# Changes to a minibinder for a Clostridioides difficile PEP-utilizing kinase

The target was a PEP-utilizing kinase from Clostridioides difficile.

Target sequence: MLTGIGTSTGVVTAPACVLNSPADFESFQPGSVLVAVTTTPAWTPLFSSASAIVTDIGGPLSHSSIVAREYGIPAVMATHIATRTIKSGQMITVDGLAGTVTFDE

Starting binder sequence: SNPRRRRALREETEQYKDFLETIEDPEDKIEIAELLVEELDFGLGLVGDDDDDDEDVRLAKRKKREWKELVERLR

A model of the two together, with the target as the first chain:
């Protein structure tokens, strides 16, 4: 279980997709949880197809938090280790109120 | 400006500083520092920084400058 700052409420269970750079955008499967160090405005097109967002760094004022609330999807920021702990394809449950990410394998 | 947002700006600035210090590889450090400058710019825009006497705003602006200089130095 990972903990962070819940910045957009909701609970979703879906496969993770860990992205390290814009070059990885084509591999993102719609409905996946977007897992990244952080996001920038260039990543905004992915938010419309993401089921949730999890980041290593960020908080209430970060770009990903604002956009996640706009799209109504759960967000957990500042987990510090999500990109190193979560593997693409892994089923995870994101709780944006509690600020937790739990693993279902 | 909103006191809750100023507190969040300060806390995020400190979190970003600590995270950047854990990055050892110079190329990674450049990349992350550039992302953090963008995040501080975004946060400063939300807080409203038209008068710079606020301690939290000054901290965020100082770190942004420091990270821009770091990027220049490492390139």
């Amino acid at each position: 279980m990972l903990t962070g700052i819940g910045t957009s409420t909701g609970v979703v269970t879906a496969p993770a997709c860990v992205l390290n750079s814009p070059a990885d955008f084509e591999s993102f499967q719609p409905g996946s949880v977007l897992v990244a160090v952080t996001t920038t405005p260039a990543w905004t097109p992915l938010f419309s197809s993401a089921s949730a967002i999890v980041t290593d760094i960020g908080g209430p004022l970060s770009h990903s938090s604002i956009v996640a609330r706009e799209y109504g999807i759960p967000a957990v920021m500042a987990t510090h280790i999500a990109t190193r702990t979560i593997k693409s394809g892994q089923m995870i449950t994101v709780d944006g109120l509690a600020g937790t990410v739990t693993f279902d394998e | 400006s909103n006191p809750r947002r100023r507190r969040a700006l300060r806390e995020e600035t400190e979190q970003y500083k600590d995270f950047l210090e854990t990055i050892e590889d110079p190329e990674d450090k450049i990349e992350i520092a550039e992302l953090l400058v963008e995040e501080l710019d975004f946060g400063l825009g939300l807080v409203g920084d038209d008068d710079d006497d606020d301690e939290d705003v000054r901290l965020a602006k100082r770190k942004k400058r420091e990270w821009k200089e770091l990027v220049e130095r490492l390139r």

All structures and shifts in binding described here were computed from models of the interface rather than measured.

## Step 1

When binder changes Glu12 to Ala (helix 1) and Glu39 to Asp (helix 2) were applied, predicted binding persisted roughly unchanged. Ala12 gave up the glutamate's packing on target Gly59 and Leu61 and its hydrogen bond to the Leu61 backbone. The shorter Asp39 bonded to target Ser62 instead of Thr38 and the His63 backbone, suggesting that neither glutamate was indispensable. The starting design remained the parent sequence, the best so far.

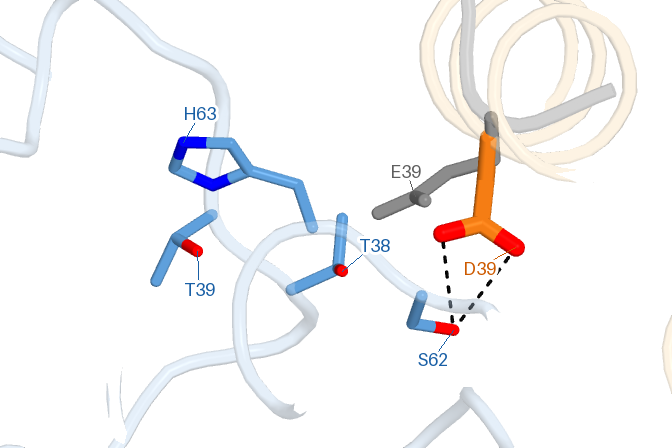
Glu39 to Asp near target Thr38, Ser62 and His63, with the old side chain gray, the new one orange and target residues blue. Here and below, any dashes link polar atoms that lie close in one sampled model; the text counts only contacts that most of the models share.

## Step 2

When Phe19 to Tyr (helix 1) and Ile32 to Leu (helix 2) were modeled, the complex was stabilized. Tyr19 kept the ring's packing on target Val37 and Ile57, though not Asp56, and added a hydroxyl suited to a partly polar surface. Leu32 left target Val37 and only grazed Ile57. These contacts did not explain the gain. Both changes entered the parent sequence.

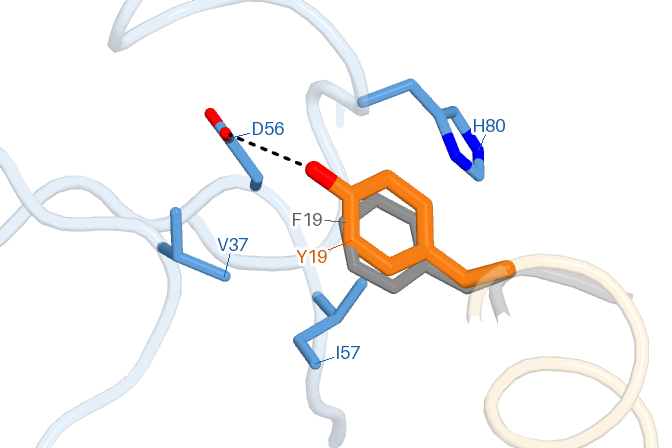
Phe19 to Tyr beside target Val37, Asp56, Ile57 and His80.

## Step 3

For Leu9 to Phe (helix 1) with Phe42 to Ala (helix 2), predicted binding was far lower, and the binder could not be placed reliably. Leu9 had rested on target Leu61, and Phe42 on Ser62, His63 and Ile66. Alanine probably left that patch uncovered, although the bulkier Phe9 may also have interfered. Neither change was kept.

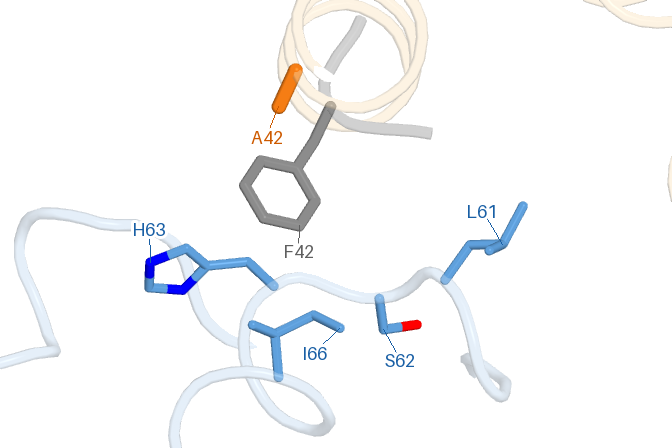
Phe42 to Ala, laid onto the earlier design's pose, with target Leu61, Ser62, His63 and Ile66.

## Step 4

When Glu39 to Met and Phe42 to Leu were applied in helix 2, predicted binding weakened sharply, leaving no dependable arrangement. Methionine could not replace the glutamate's hydrogen bonds to target Thr38 and His63, and leucine reshaped the neighboring contact with His63. Both are hydrophobic, so nonpolar character alone seemed insufficient here. The parent sequence stood.

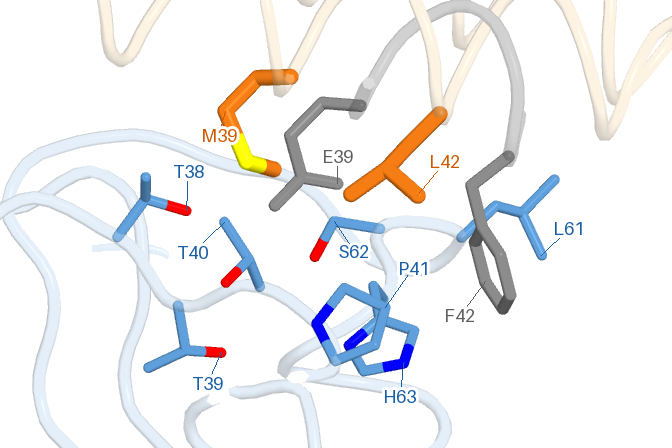
Glu39 to Met and Phe42 to Leu near target Thr38, Ser62 and His63.

## Step 5

When Glu38 to Gln and Phe42 to Ile were modeled in helix 2, the complex was greatly destabilized and its geometry became uncertain. Glu38 had only brushed target Thr40 and Pro41, whereas Phe42 had covered Ser62, His63 and Ile66. The lost charge and the lost ring could not be judged separately, and the pair was discarded.

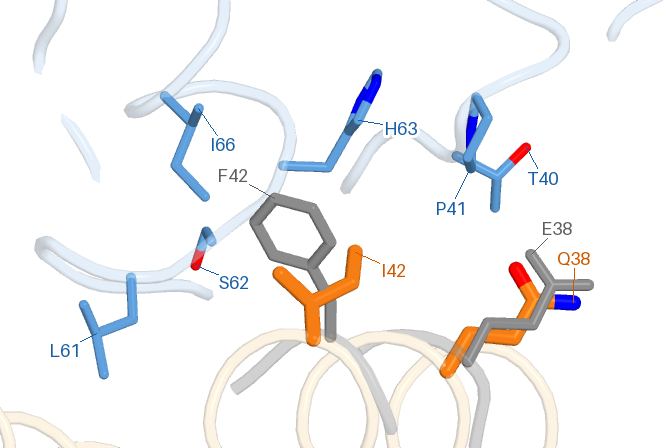
Phe42 to Ile and Glu38 to Gln near target Thr40, Pro41, His63 and Ile66.

## Step 6

For Arg5 to Glu and Lys17 to Ala (helix 1) with Gly43 to Ala (helix 2), predicted binding was higher. Ala43 packed on target Leu61, which glycine had scarcely reached, and binder Val47 joined it. Glu5 largely withdrew from Leu61, and position 17 stayed off the interface. A methyl group that covered the leucine and favored a helix was a plausible, though unisolated, cause. All three changes were carried forward.

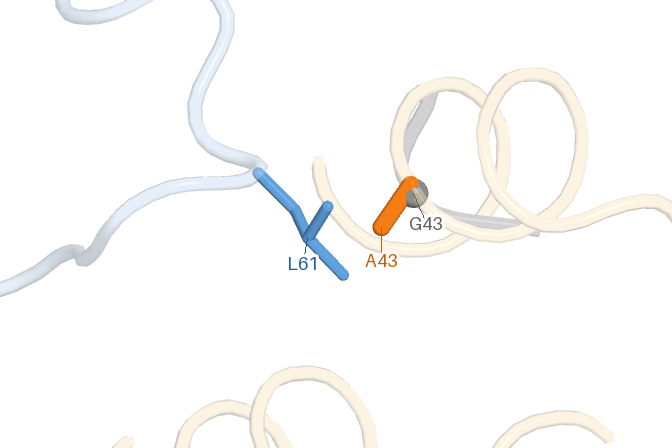
Gly43 to Ala beside target Leu61.

## Step 7

When Glu12 to Asp and Tyr19 to Asp (helix 1) were applied with Phe42 to Tyr (helix 2), predicted binding weakened greatly, with no trustworthy placement. Glu12 had lain along the target's Gly58 to Leu61 loop, Tyr19 on Val37 and Ile57, and Phe42 against His63 and Ile66. Replacing a ring with a carboxylate near target Asp56 may have been especially costly. The changes were dropped.

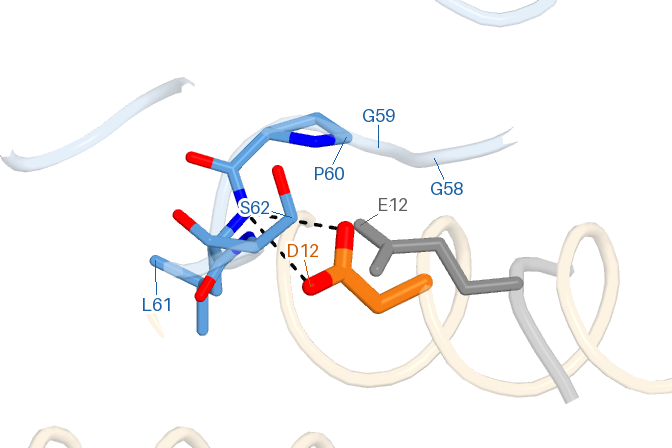
Glu12 to Asp beside the target loop from Gly58 to Ser62.

## Step 8

When Glu31 to Tyr and Leu35 to Ala were modeled in helix 2, the complex was stabilized. Glu31 had made no lasting contact, whereas Tyr31 reached target Ser21 and Pro22, and aromatic rings often pack well on proline. Ala35 loosened the leucine's contact with target Thr40, on which binder Glu38 now packed. The wider interface probably helped, and both changes joined the parent sequence.

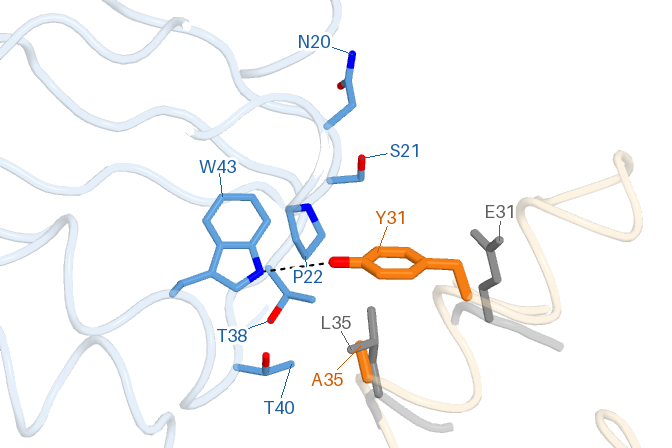
Glu31 to Tyr and Leu35 to Ala near target Ser21, Pro22, Thr40 and Trp43.

## Step 9

For Glu12 to Val (helix 1) with Phe42 to Ala (helix 2), predicted binding was much lower, and no reliable complex emerged. Valine could not reproduce the hydrogen bond to the target's Leu61 backbone, though step 1 had tolerated its loss. As in step 3, Ala42 was probably too small to cover target His63 and Ile66. Neither change was retained.

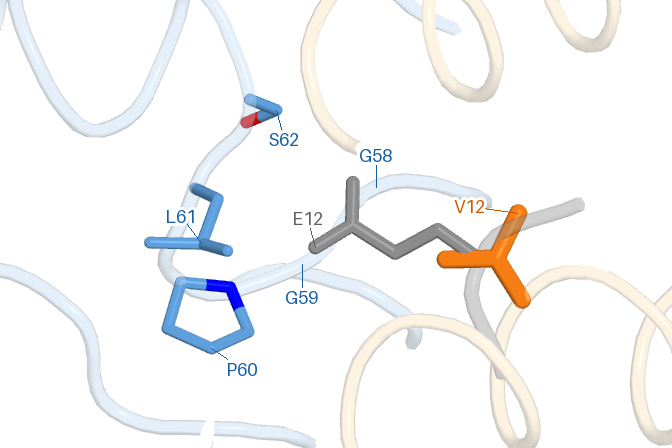
Glu12 to Val near target Gly58, Gly59 and Leu61.

## Step 10

When Glu39 to Val and Phe42 to Ile were applied in helix 2, predicted binding strengthened. Val39 still packed on target Ser62 but lacked the hydrogen bonds to Thr38 and His63. Ile42 kept target His63 and gained Pro41, leaving Leu61, Ser62 and Ile66. Binder Tyr16 lost a hydrogen bond to Ser62, and binder Val47 left Leu61.

Since Ile42 had fared poorly in step 5, its value apparently depended on its surroundings, perhaps on a compact neighbor such as Val39. Both changes were adopted.

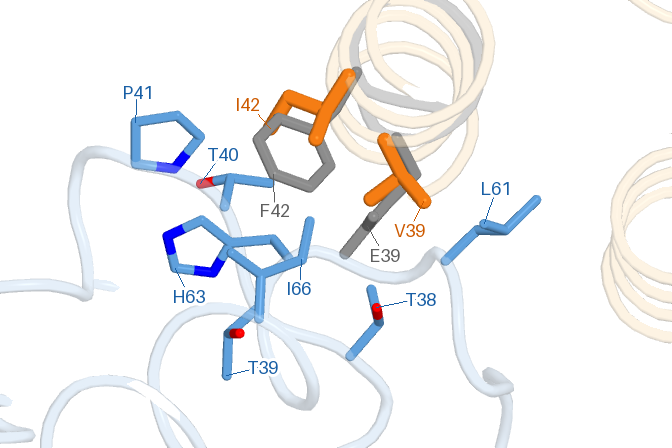
Phe42 to Ile and Glu39 to Val near target Thr38, Pro41, His63 and Ile66.

## Step 11

When Glu12 to Ile and Tyr16 to Val were modeled in helix 1, the complex was severely destabilized, with no well-defined position for the binder. Glu12 had followed the target's Gly58 to Leu61 loop, and Tyr16 had covered Ile57 and Gly58. Side chains that branch close to the helix backbone may have fitted poorly against this glycine-rich stretch. The parent sequence was retained.

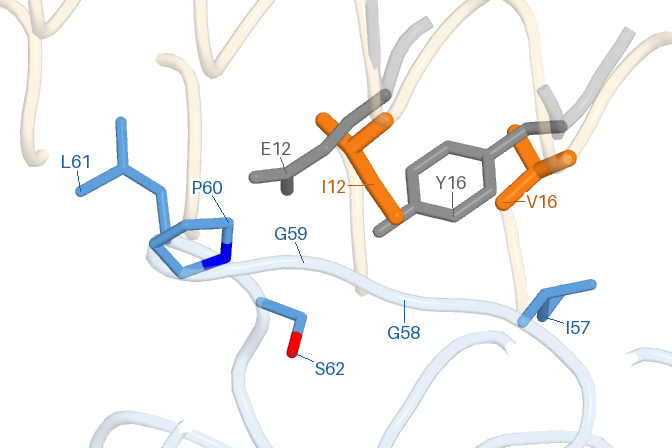
Glu12 to Ile and Tyr16 to Val along target Ile57 to Ser62.

## Step 12

For Ala8 to Val and Tyr19 to Arg in helix 1, predicted binding was about steady. Val8 added target Pro60 to its Leu61 contact. Tyr19 had by now been hydrogen bonding to target Asp56; Arg19 formed a salt bridge there, bonded to the His80 backbone and still packed on Val37 and Ile57. Repulsion from nearby target Arg84 may have offset these gains. The changes were not carried forward.

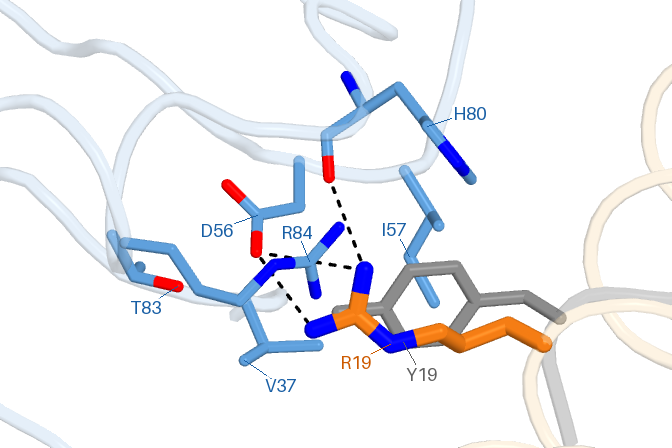
Tyr19 to Arg among target Val37, Asp56, Ile57, His80 and Arg84.

## Step 13

When Ile42 to His and Ala43 to Val were applied in helix 2, predicted binding weakened markedly. The more polar His42 kept target His63 but lost Pro41, while Val43 stayed on Leu61. Binder Val39 and Leu46 left target Ser62 and Leu61, respectively, and binder Tyr31 lost a hydrogen bond it had acquired with target Trp43. Such scattered losses suggested a displaced helix. Both changes were set aside.

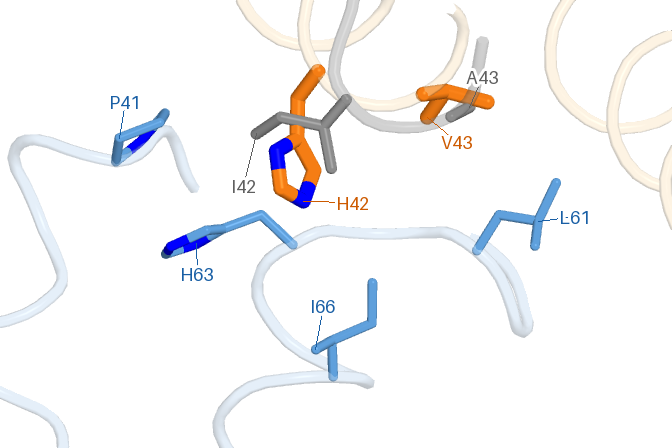
Ile42 to His and Ala43 to Val near target Pro41, Leu61 and His63.

## Step 14

When Glu12 to Ile and Tyr19 to Val were modeled in helix 1, the complex was strongly destabilized and could not be positioned with confidence. Ile12 could not hydrogen bond to the target's Leu61 backbone. Valine lacked the tyrosine's hydroxyl for target Asp56 and probably its reach across Val37, Ile57 and His80. Either change could have been responsible, and neither was kept.

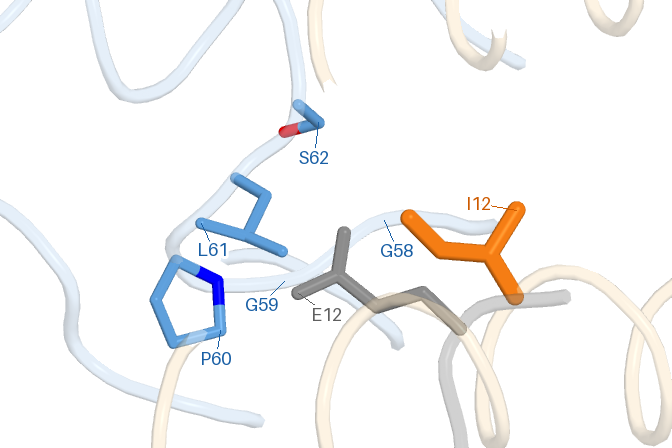
Glu12 to Ile, laid onto the earlier design's pose, beside target Gly58 to Ser62.

## Step 15

For Tyr31 to Phe, Ala35 to Gln and Glu38 to Asp in helix 2, predicted binding was far lower. Phe31 stayed on target Ser21 and Pro22 but, lacking a hydroxyl, lost the bond to Trp43. Gln35 packed on target Thr40 while the shorter Asp38 nearly lost it, and binder Val39 left target Ser62. The missing hydrogen bond plausibly contributed. The parent sequence was unchanged.

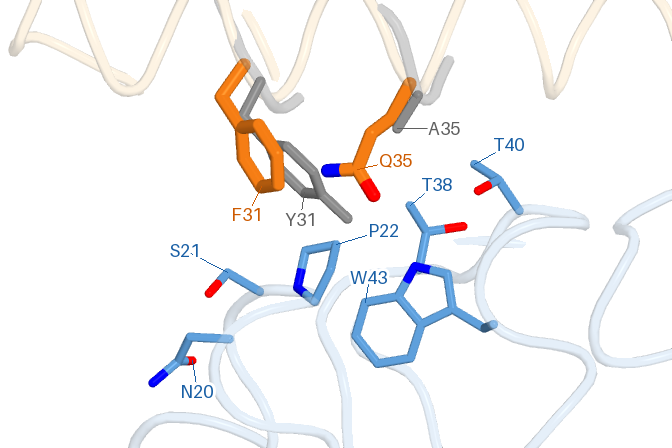
Tyr31 to Phe and Ala35 to Gln near target Pro22, Thr40 and Trp43.

## Step 16

When Leu36 to Ile and Glu38 to Pro were applied in helix 2, predicted binding weakened drastically, and the binder's placement became unreliable. Leu36 had only skimmed target Ile57, while Glu38 had packed on Thr40. Proline lacks a backbone amide hydrogen and may have distorted the helix. The pair was discarded.

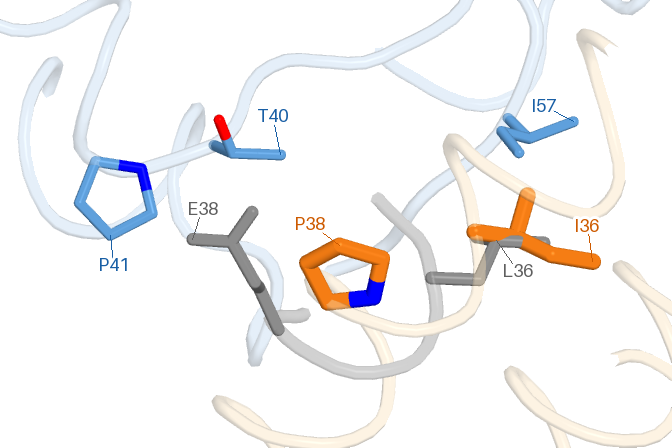
Glu38 to Pro and Leu36 to Ile with target Thr40, Pro41 and Ile57.

## Final design and target preferences

The best design came from step 10 and included the changes from steps 2, 6 and 8. Its predicted binding was far better than that of the starting design, with a confidently modeled interface.

Final binder sequence: SNPRERRALREETEQYADYLETIEDPEDKIYLAEALVEVLDIALGLVGDDDDDDEDVRLAKRKKREWKELVERLR

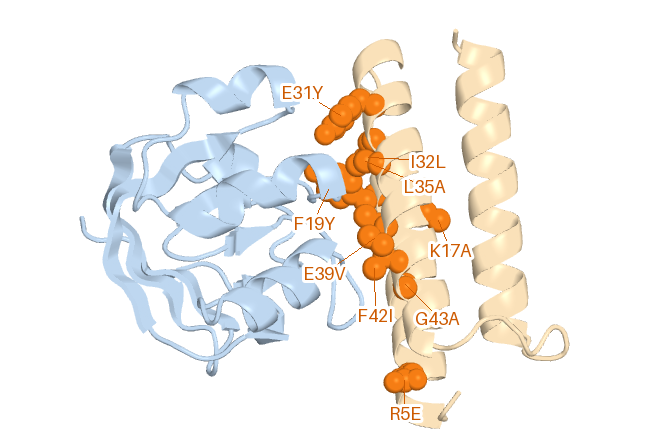
The final complex, with the target pale blue, the binder pale orange and side chains differing from the start as orange spheres.

The predictions favored nonpolar cover for target Leu61 from binder Ala8, Ala43 and Leu46, the last also reaching Ile66. Binder Glu12, Gln15 and Tyr16 lined the target loop from Ile57 to Leu61, with Glu12 and Gln15 bonding to its backbone. Binder position 19 suited a long hydrogen-bond donor, tyrosine or arginine, spanning target Val37, Asp56 and Ile57. Helix 2 did best with Tyr31 at target Pro22 and Trp43, small Ala35 beside Glu38 at Thr40, and the compact hydrophobic pair Val39 and Ile42 against Ser62, Pro41 and His63.

Because changes always came in groups, the warnings remained tentative. The predictions disfavored variants with Val, Ile or Asp at binder position 12, short side chains at 16 or 19, Ala or polar rings at 42, and proline within helix 2.